Student: A lone tryptophan stands out among the mostly small or polar residues of this site, on a lipocalin-like domain-containing protein from Prevotellaceae.

The target is: MARFFKYFLFSLFAIHFSILISSCQEGREAGDLLGQWRMDHTDSKYISFSGSIVWIKDLNMGGVNGNFQHIGDSLFIQCYSEKAEKTDTTLVEESFGFKPFNNIRVKIAALDNDQLVITKGSQTWSLHKY

The starting nanobody is: QVQLVESGGGLVQPGGSLRLSCAASGFTLSKHVITWVRQAPGKGPEWIATITKKGKTYYADSTKGRFTISRDNAKNTLYLQMTSLKPEDTALYYCARVNGPGTSLSDYKYRGPGTQVTVSS

Co-folded model of the target and the binder:
Amino acid sequence: MARFFKYFLFSLFAIHFSILISSCQEGREAGDLLGQWRMDHTDSKYISFSGSIVWIKDLNMGGVNGNFQHIGDSLFIQCYSEKAEKTDTTLVEESFGFKPFNNIRVKIAALDNDQLVITKGSQTWSLHKY
Amino acid sequence: QVQLVESGGGLVQPGGSLRLSCAASGFTLSKHVITWVRQAPGKGPEWIATITKKGKTYYADSTKGRFTISRDNAKNTLYLQMTSLKPEDTALYYCARVNGPGTSLSDYKYRGPGTQVTVSS
Repeated sequence: MARFFKYFLFSLFAIHFSILISSCQEGREAGDLLGQWRMDHTDSKYISFSGSIVWIKDLNMGGVNGNFQHIGDSLFIQCYSEKAEKTDTTLVEESFGFKPFNNIRVKIAALDNDQLVITKGSQTWSLHKY
Repeated sequence: QVQLVESGGGLVQPGGSLRLSCAASGFTLSKHVITWVRQAPGKGPEWIATITKKGKTYYADSTKGRFTISRDNAKNTLYLQMTSLKPEDTALYYCARVNGPGTSLSDYKYRGPGTQVTVSS
């Protein structure tokens, strides 16, 4: 019951959130980020942006959703885990290296039709449109 | 041998201008995404500008409107034109090649030794 209730509430929240977001999203949040990006030099790591939702995926571990904001040169991501699984945190923080899970702050160093580069301190992640 | 060598740093007064150069050898600049990075004393590295393979440019908010990155493909050389310099721009400036997932812009395999810019009256 609790698991079904949480899943139902998540679905209902996602529907209402999508409705509210659609009128706010059209100008800003995804923009040039829209779509699927594959990490350069890997076969398994992807980041996708749609509306105000980001999806961080490793084909070998699964996927994690988050909210994102693109403000100036910065990208802010708050990942969330509906089932509170350690694998979700491990995917984001260890496999991708984005820390902390619920408050990721990175710079967008390049963003065009086929290249996304993000940085944090001296670390970089380069991705191409897939 | 892959190499990046910066030059053009020095002492300049506030409000002044400098042009930094980054000469590449052993690889073609236009086949890579290249950045300028600076590191002030006691601080971590700060990304400041990027030029993509196609020549599109991106700037950190802290330097946007004052700094211009450019590339001369015939000379295989990257430039950073700096204007309206401030004391807080004092740093070691180096160019770095973006490479792979999670790679460091401070890794000597992918950067030059840097050129010092000091903004002081």

How do they meet?

Tutor: All structures and binding outcomes here are computed, and none is measured. Numbering runs sequentially along each chain, not by an antibody scheme.

In the binder's CDR2, Y58 lies against target A109, A110 and L111 and hydrogen-bonds to the L111 backbone. Binder T50 bonds to the backbone of target A109, and binder K54 forms a salt bridge with target D114. CDR3 pairs backbone to backbone with target S122 and T124.

Student: Taking the best design so far as the parent each time, what does Y58L+V98L do?

Tutor: It scores far below the parent. No reliable pose emerges, so the new contacts are unknown. Leucine lacks the ring and hydroxyl of binder Y58, but V98, the CDR3 residue resting on target V117, changes too, so the blame cannot be divided.

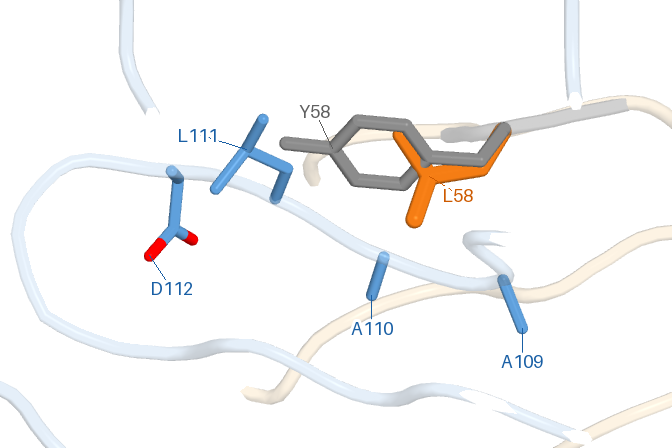
Y58L laid onto the parent's pose by target A109 to D112, with the old side chain gray, the new one orange and target residues blue. Only one of the repeated predictions is pictured each time, with dashes for its possible hydrogen bonds; some don't hold up in repeat predictions, and the text doesn't count them.

Student: What about P101G+S104N, in CDR3?

Tutor: This variant scores above the parent and replaces it. Binder P101 rests on target M39, which glycine only grazes, while N104 turns serine's faint contact with target S122 into a hydrogen bond. Either that bond or a more flexible backbone could be helping.

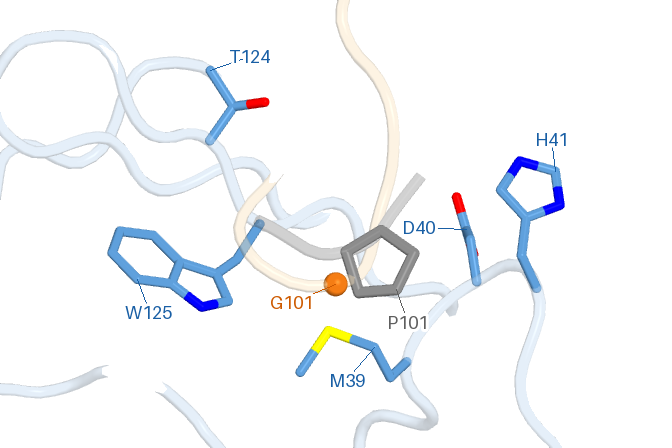
P101G near target M39, D40, H41, T124 and W125.

Student: And Y58N?

Tutor: It scores far below the parent. Asparagine touches target A109 and bonds to the I108 backbone, but gives up tyrosine's contacts with A110 and L111. New contacts from binder T52 to target D112 and binder K53 to target Q115 apparently cannot replace the ring's reach along the strand.

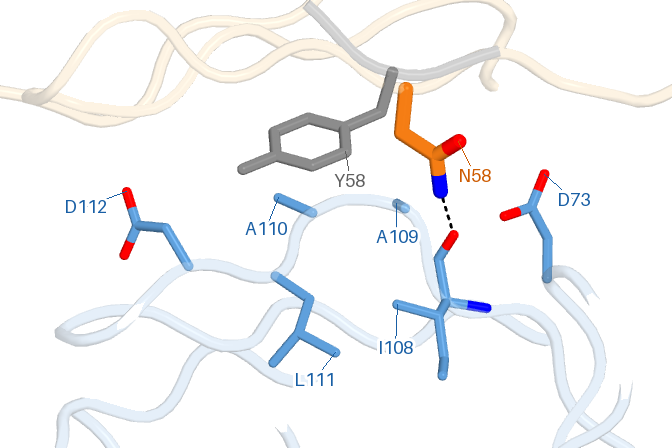
Y58N beside target D73 and I108 to D112.

Student: How does G102F+T103V fare?

Tutor: It scores above the parent, and both changes carry forward. Binder 102 trades a backbone bond with target T124 for packing against Q123 and the tryptophan, W125. Binder 103 keeps its backbone bond to target T124, and binder G101 gains one to target S126. The ring plausibly covers surface that glycine leaves bare, though neither change is isolated.

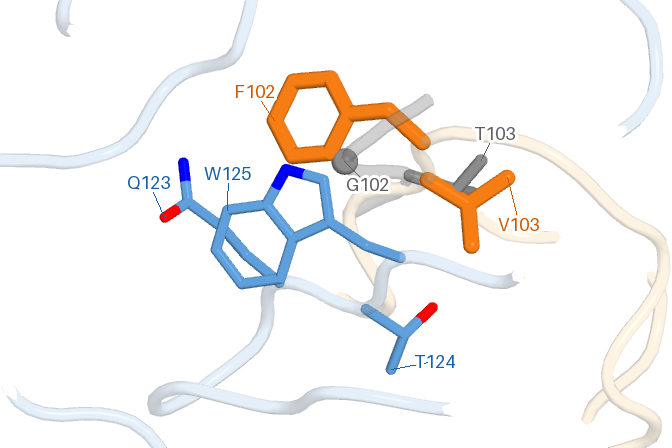
G102F+T103V with target Q123, T124 and W125.

Student: What happens with K53D+G101R?

Tutor: The pair scores far below the parent. Binder K53 only brushes target Q115, whereas aspartate sits near the like charges of target D112 and D114. Binder R101 bonds to target Q123 and lies on W125, but glycine's backbone bonds to target D40 and S126 disappear and the pose shifts. Either change could hurt.

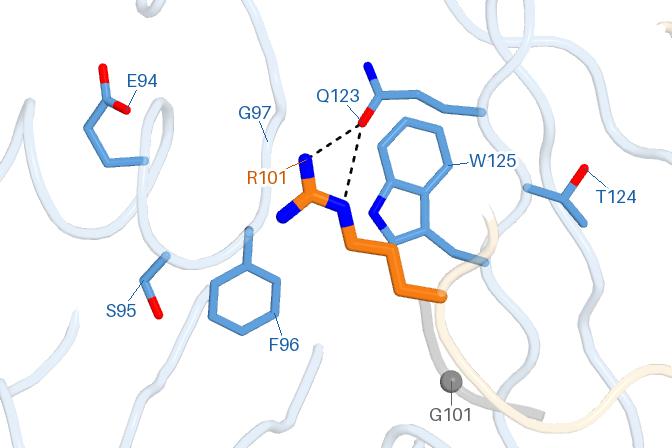
G101R among target E94 to G97 and Q123 to W125.

Student: And Y58M+V98W?

Tutor: That scores far below the parent. Methionine still covers target A109 to L111 but lacks tyrosine's hydrogen bond, although binder K56 now bonds to the target's L111 backbone. Binder W98 reaches target T124 as well as V117, while framework W47 leaves target K107. The missing hydroxyl or the added bulk may be responsible.

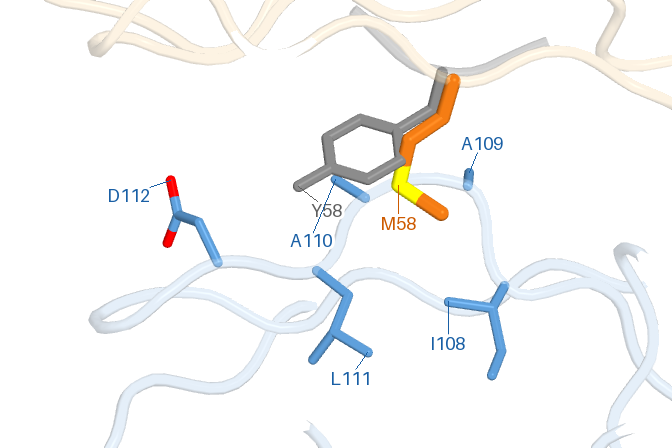
Y58M beside target I108 to D112.

Student: What does Y59L+L105D give?

Tutor: It scores about level with the parent, which stays. Binder 59, in CDR2, loses only a glancing contact with target D73. Binder 105 loses its backbone bond and packing at target S122 and its packing at T124, and binder N104 lets go of that serine too. New packing, of binder W47 on target D73 and binder Y108 on target T124, may compensate.

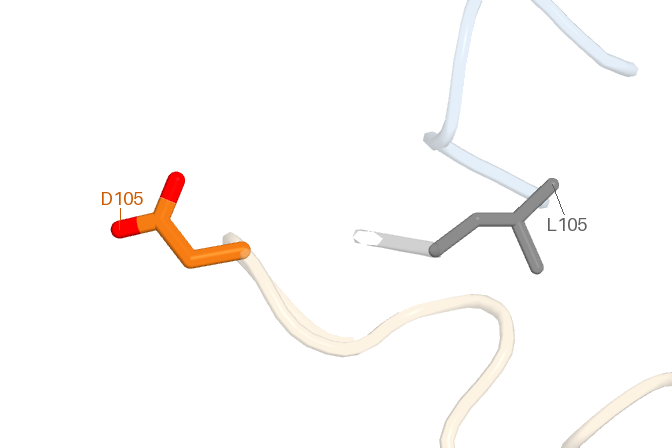
L105D, with the old binder laid onto the new pose.

Student: How about T50W+Y58W?

Tutor: This variant scores far below the parent and has no dependable pose. Both original side chains bond to the target backbone, at A109 and L111. Two bulky indoles may not fit along that strand, but there are no contacts to confirm it.

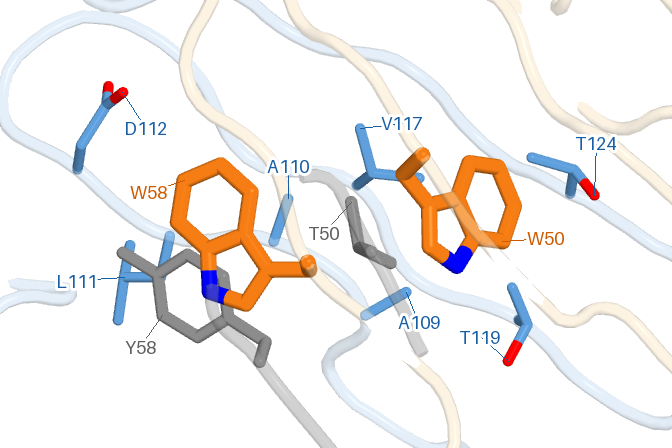
T50W+Y58W with target A109 to D112, V117, T119 and T124.

Student: And restoring two starting residues with V103T+N104S?

Tutor: It scores about the same, so the parent is kept. The backbone bond from binder 103 to target T124 survives, the bond from binder 104 to target S122 goes, and binder V98 gains packing on T124. This suggests that G101 and F102 matter more in the binder's earlier gains than their partners do.

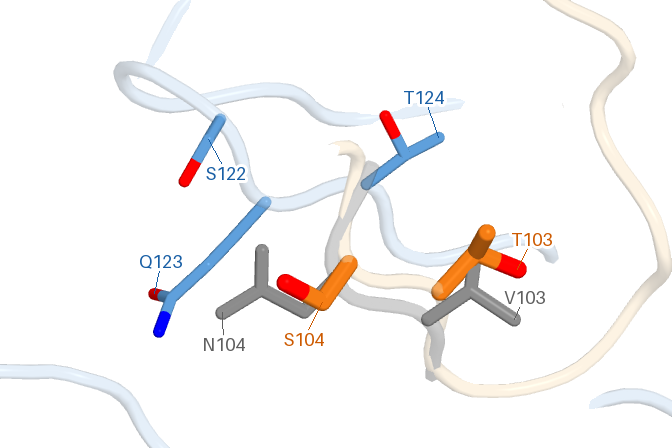
V103T+N104S alongside target S122, Q123 and T124.

Student: What about L105F?

Tutor: It scores level with the parent, more or less, and is not adopted. Phenylalanine keeps leucine's backbone bond and packing at target S122 but loses T124, so the larger ring seems to add nothing.

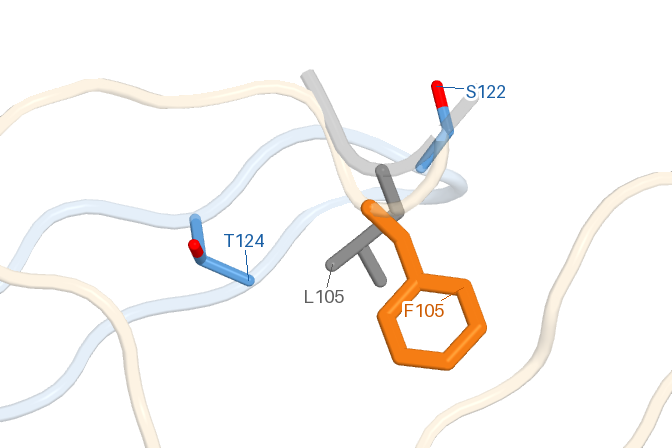
L105F next to target S122 and T124.

Student: What does G101R do alone?

Tutor: Alone, it scores far below the parent. Arginine again exchanges backbone bonds with target D40 and S126 for contacts with Q123 and W125. The pose shifts, creating salt bridges elsewhere but taking binder Y58 out of its packing with target L111. So this change does harm without K53D, probably because glycine lets the loop lie close to the target.

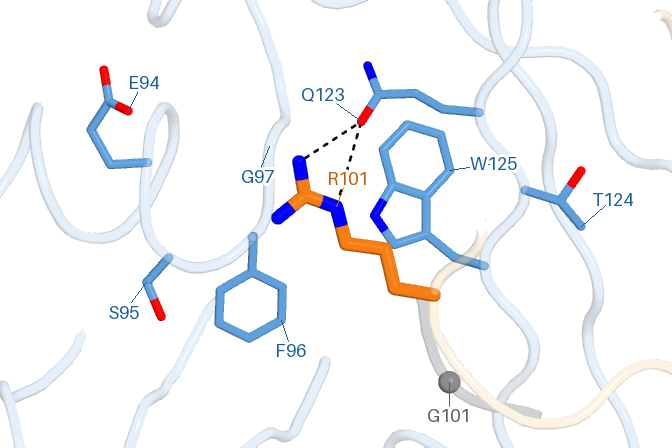
G101R with target E94 to G97 and Q123 to W125.

Student: And Y58I+N104Q?

Tutor: Together they score far below the parent, with no trustworthy pose. The changes put at risk both tyrosine's hold on target A109 to L111 and asparagine's bond to target S122, and this variant cannot separate them.

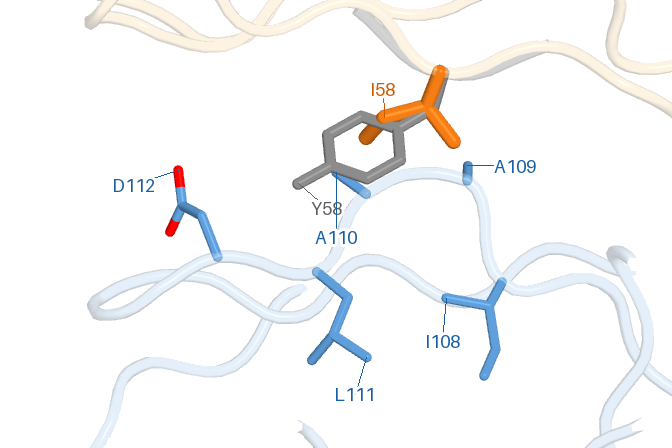
Y58I laid onto the parent's pose by target I108 to D112.

Student: Then Y58I by itself?

Tutor: It also scores far below the parent, again without a reliable pose, so N104Q is not needed for the drop. Isoleucine is hydrophobic but short and branched, and presumably cannot replace a flat ring whose hydroxyl reaches the backbone of target L111.

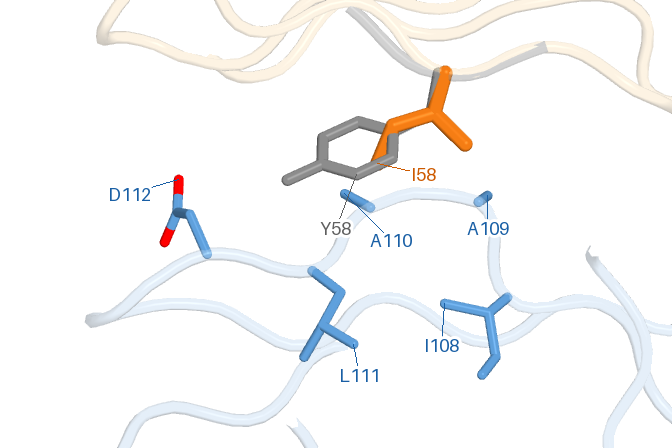
Y58I near target I108 to D112.

Student: How does T50D+G100L do?

Tutor: It scores far below the parent, and its placement is uncertain. Binder T50 packs and bonds at target A109, where burying a charge could be costly. Binder G100, in CDR3, only skims target D40, H41 and S126, and leucine's own effect there is unknown.

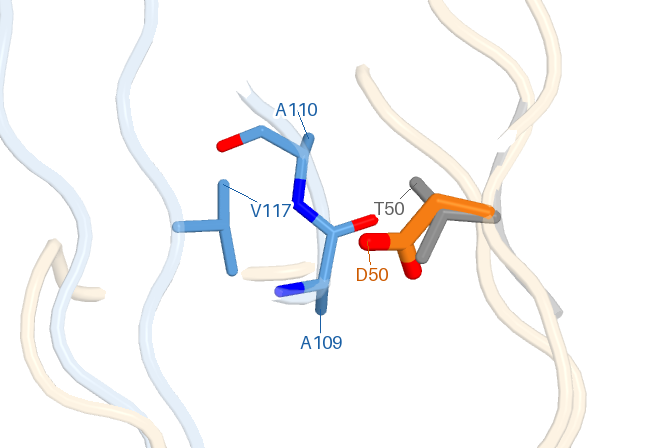
T50D laid onto the parent's pose by target A109, A110 and V117.

Student: What about G100E?

Tutor: This one scores above the parent and takes its place. Where glycine hardly makes contact, glutamate hydrogen-bonds to target H41, and its backbone bonds to target S126. Binder W47 also gains packing on target D73. A carboxylate is a good partner for histidine, which may explain the gain.

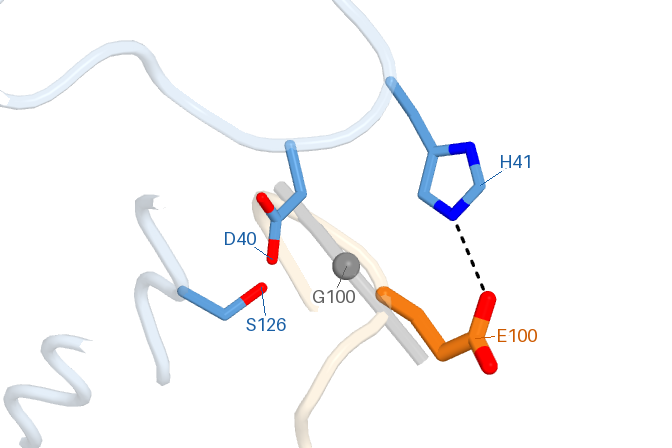
G100E with target D40, H41 and S126.

Student: And K54S+L105F?

Tutor: The pair scores below the parent. Serine loses lysine's salt bridge to target D114 and only grazes D112, which binder T52 now engages. Binder F105 holds target S122 but not T124. Losing the charge pair could matter, but its share is unclear.

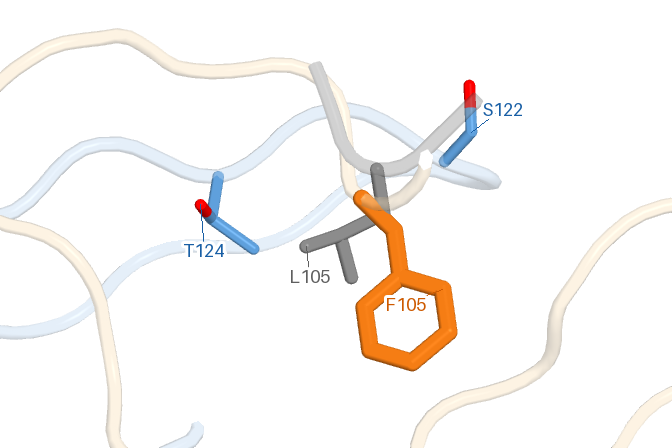
L105F beside target S122 and T124.

Student: What does L105F alone do on this parent?

Tutor: Here it scores below the parent, so the previous drop need not come from K54S. Phenylalanine again loses leucine's packing on target T124. Despite some new contacts elsewhere, binder E100 loses its backbone bond to target S126, and binder P45 and W47 leave target G121 and D73. A change that is neutral earlier may now disturb contacts that come with G100E.

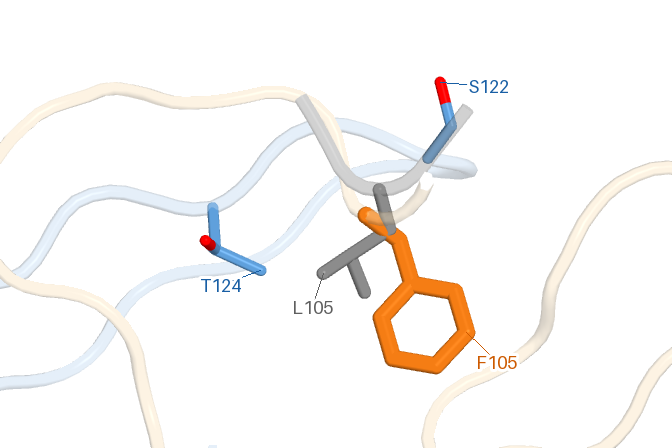
L105F with target S122 and T124.

Student: Which design comes out best overall?

Tutor: The one carrying G100E+P101G+G102F+T103V+S104N. It scores far above the start, and its interface is predicted with confidence.

Its sequence is: QVQLVESGGGLVQPGGSLRLSCAASGFTLSKHVITWVRQAPGKGPEWIATITKKGKTYYADSTKGRFTISRDNAKNTLYLQMTSLKPEDTALYYCARVNEGFVNLSDYKYRGPGTQVTVSS

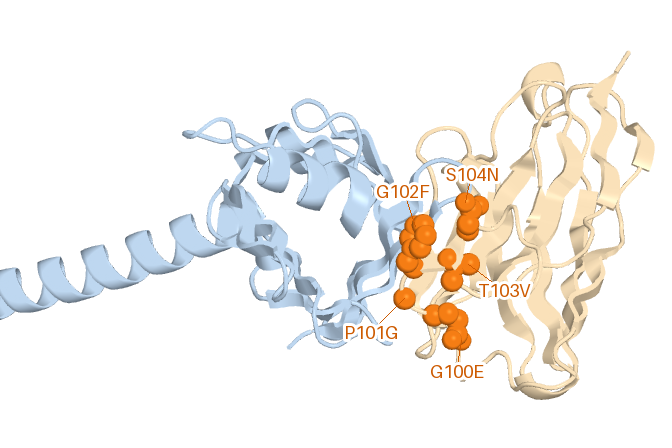
The whole final complex, with the target pale blue, the binder pale orange and side chains that differ from the start as orange spheres.

Student: So what does this target want from a binder?

Tutor: The predictions favor holding two target strands. Along target A109 to L111, they favor tyrosine at binder 58, which supplies both packing and a hydrogen bond to the backbone. Every variant replacing it scores far below its parent. Binder W47, the small polar T50 and the positive K54 make supporting contacts, though none is tested alone.

Along target S122 to S126, they favor a CDR3 that pairs through its backbone, with glycine at binder 101, glutamate at 100 facing target H41, and probably an aromatic ring at 102 against target W125. Binder 103 and 104 look more tolerant, and leucine beats phenylalanine at 105 once E100 is present.

The clearest things to avoid are replacing binder Y58 and putting arginine at 101. Bulk or charge at binder 50, larger residues at 98 and an acid at 53 are suspect too, but appear only alongside other changes.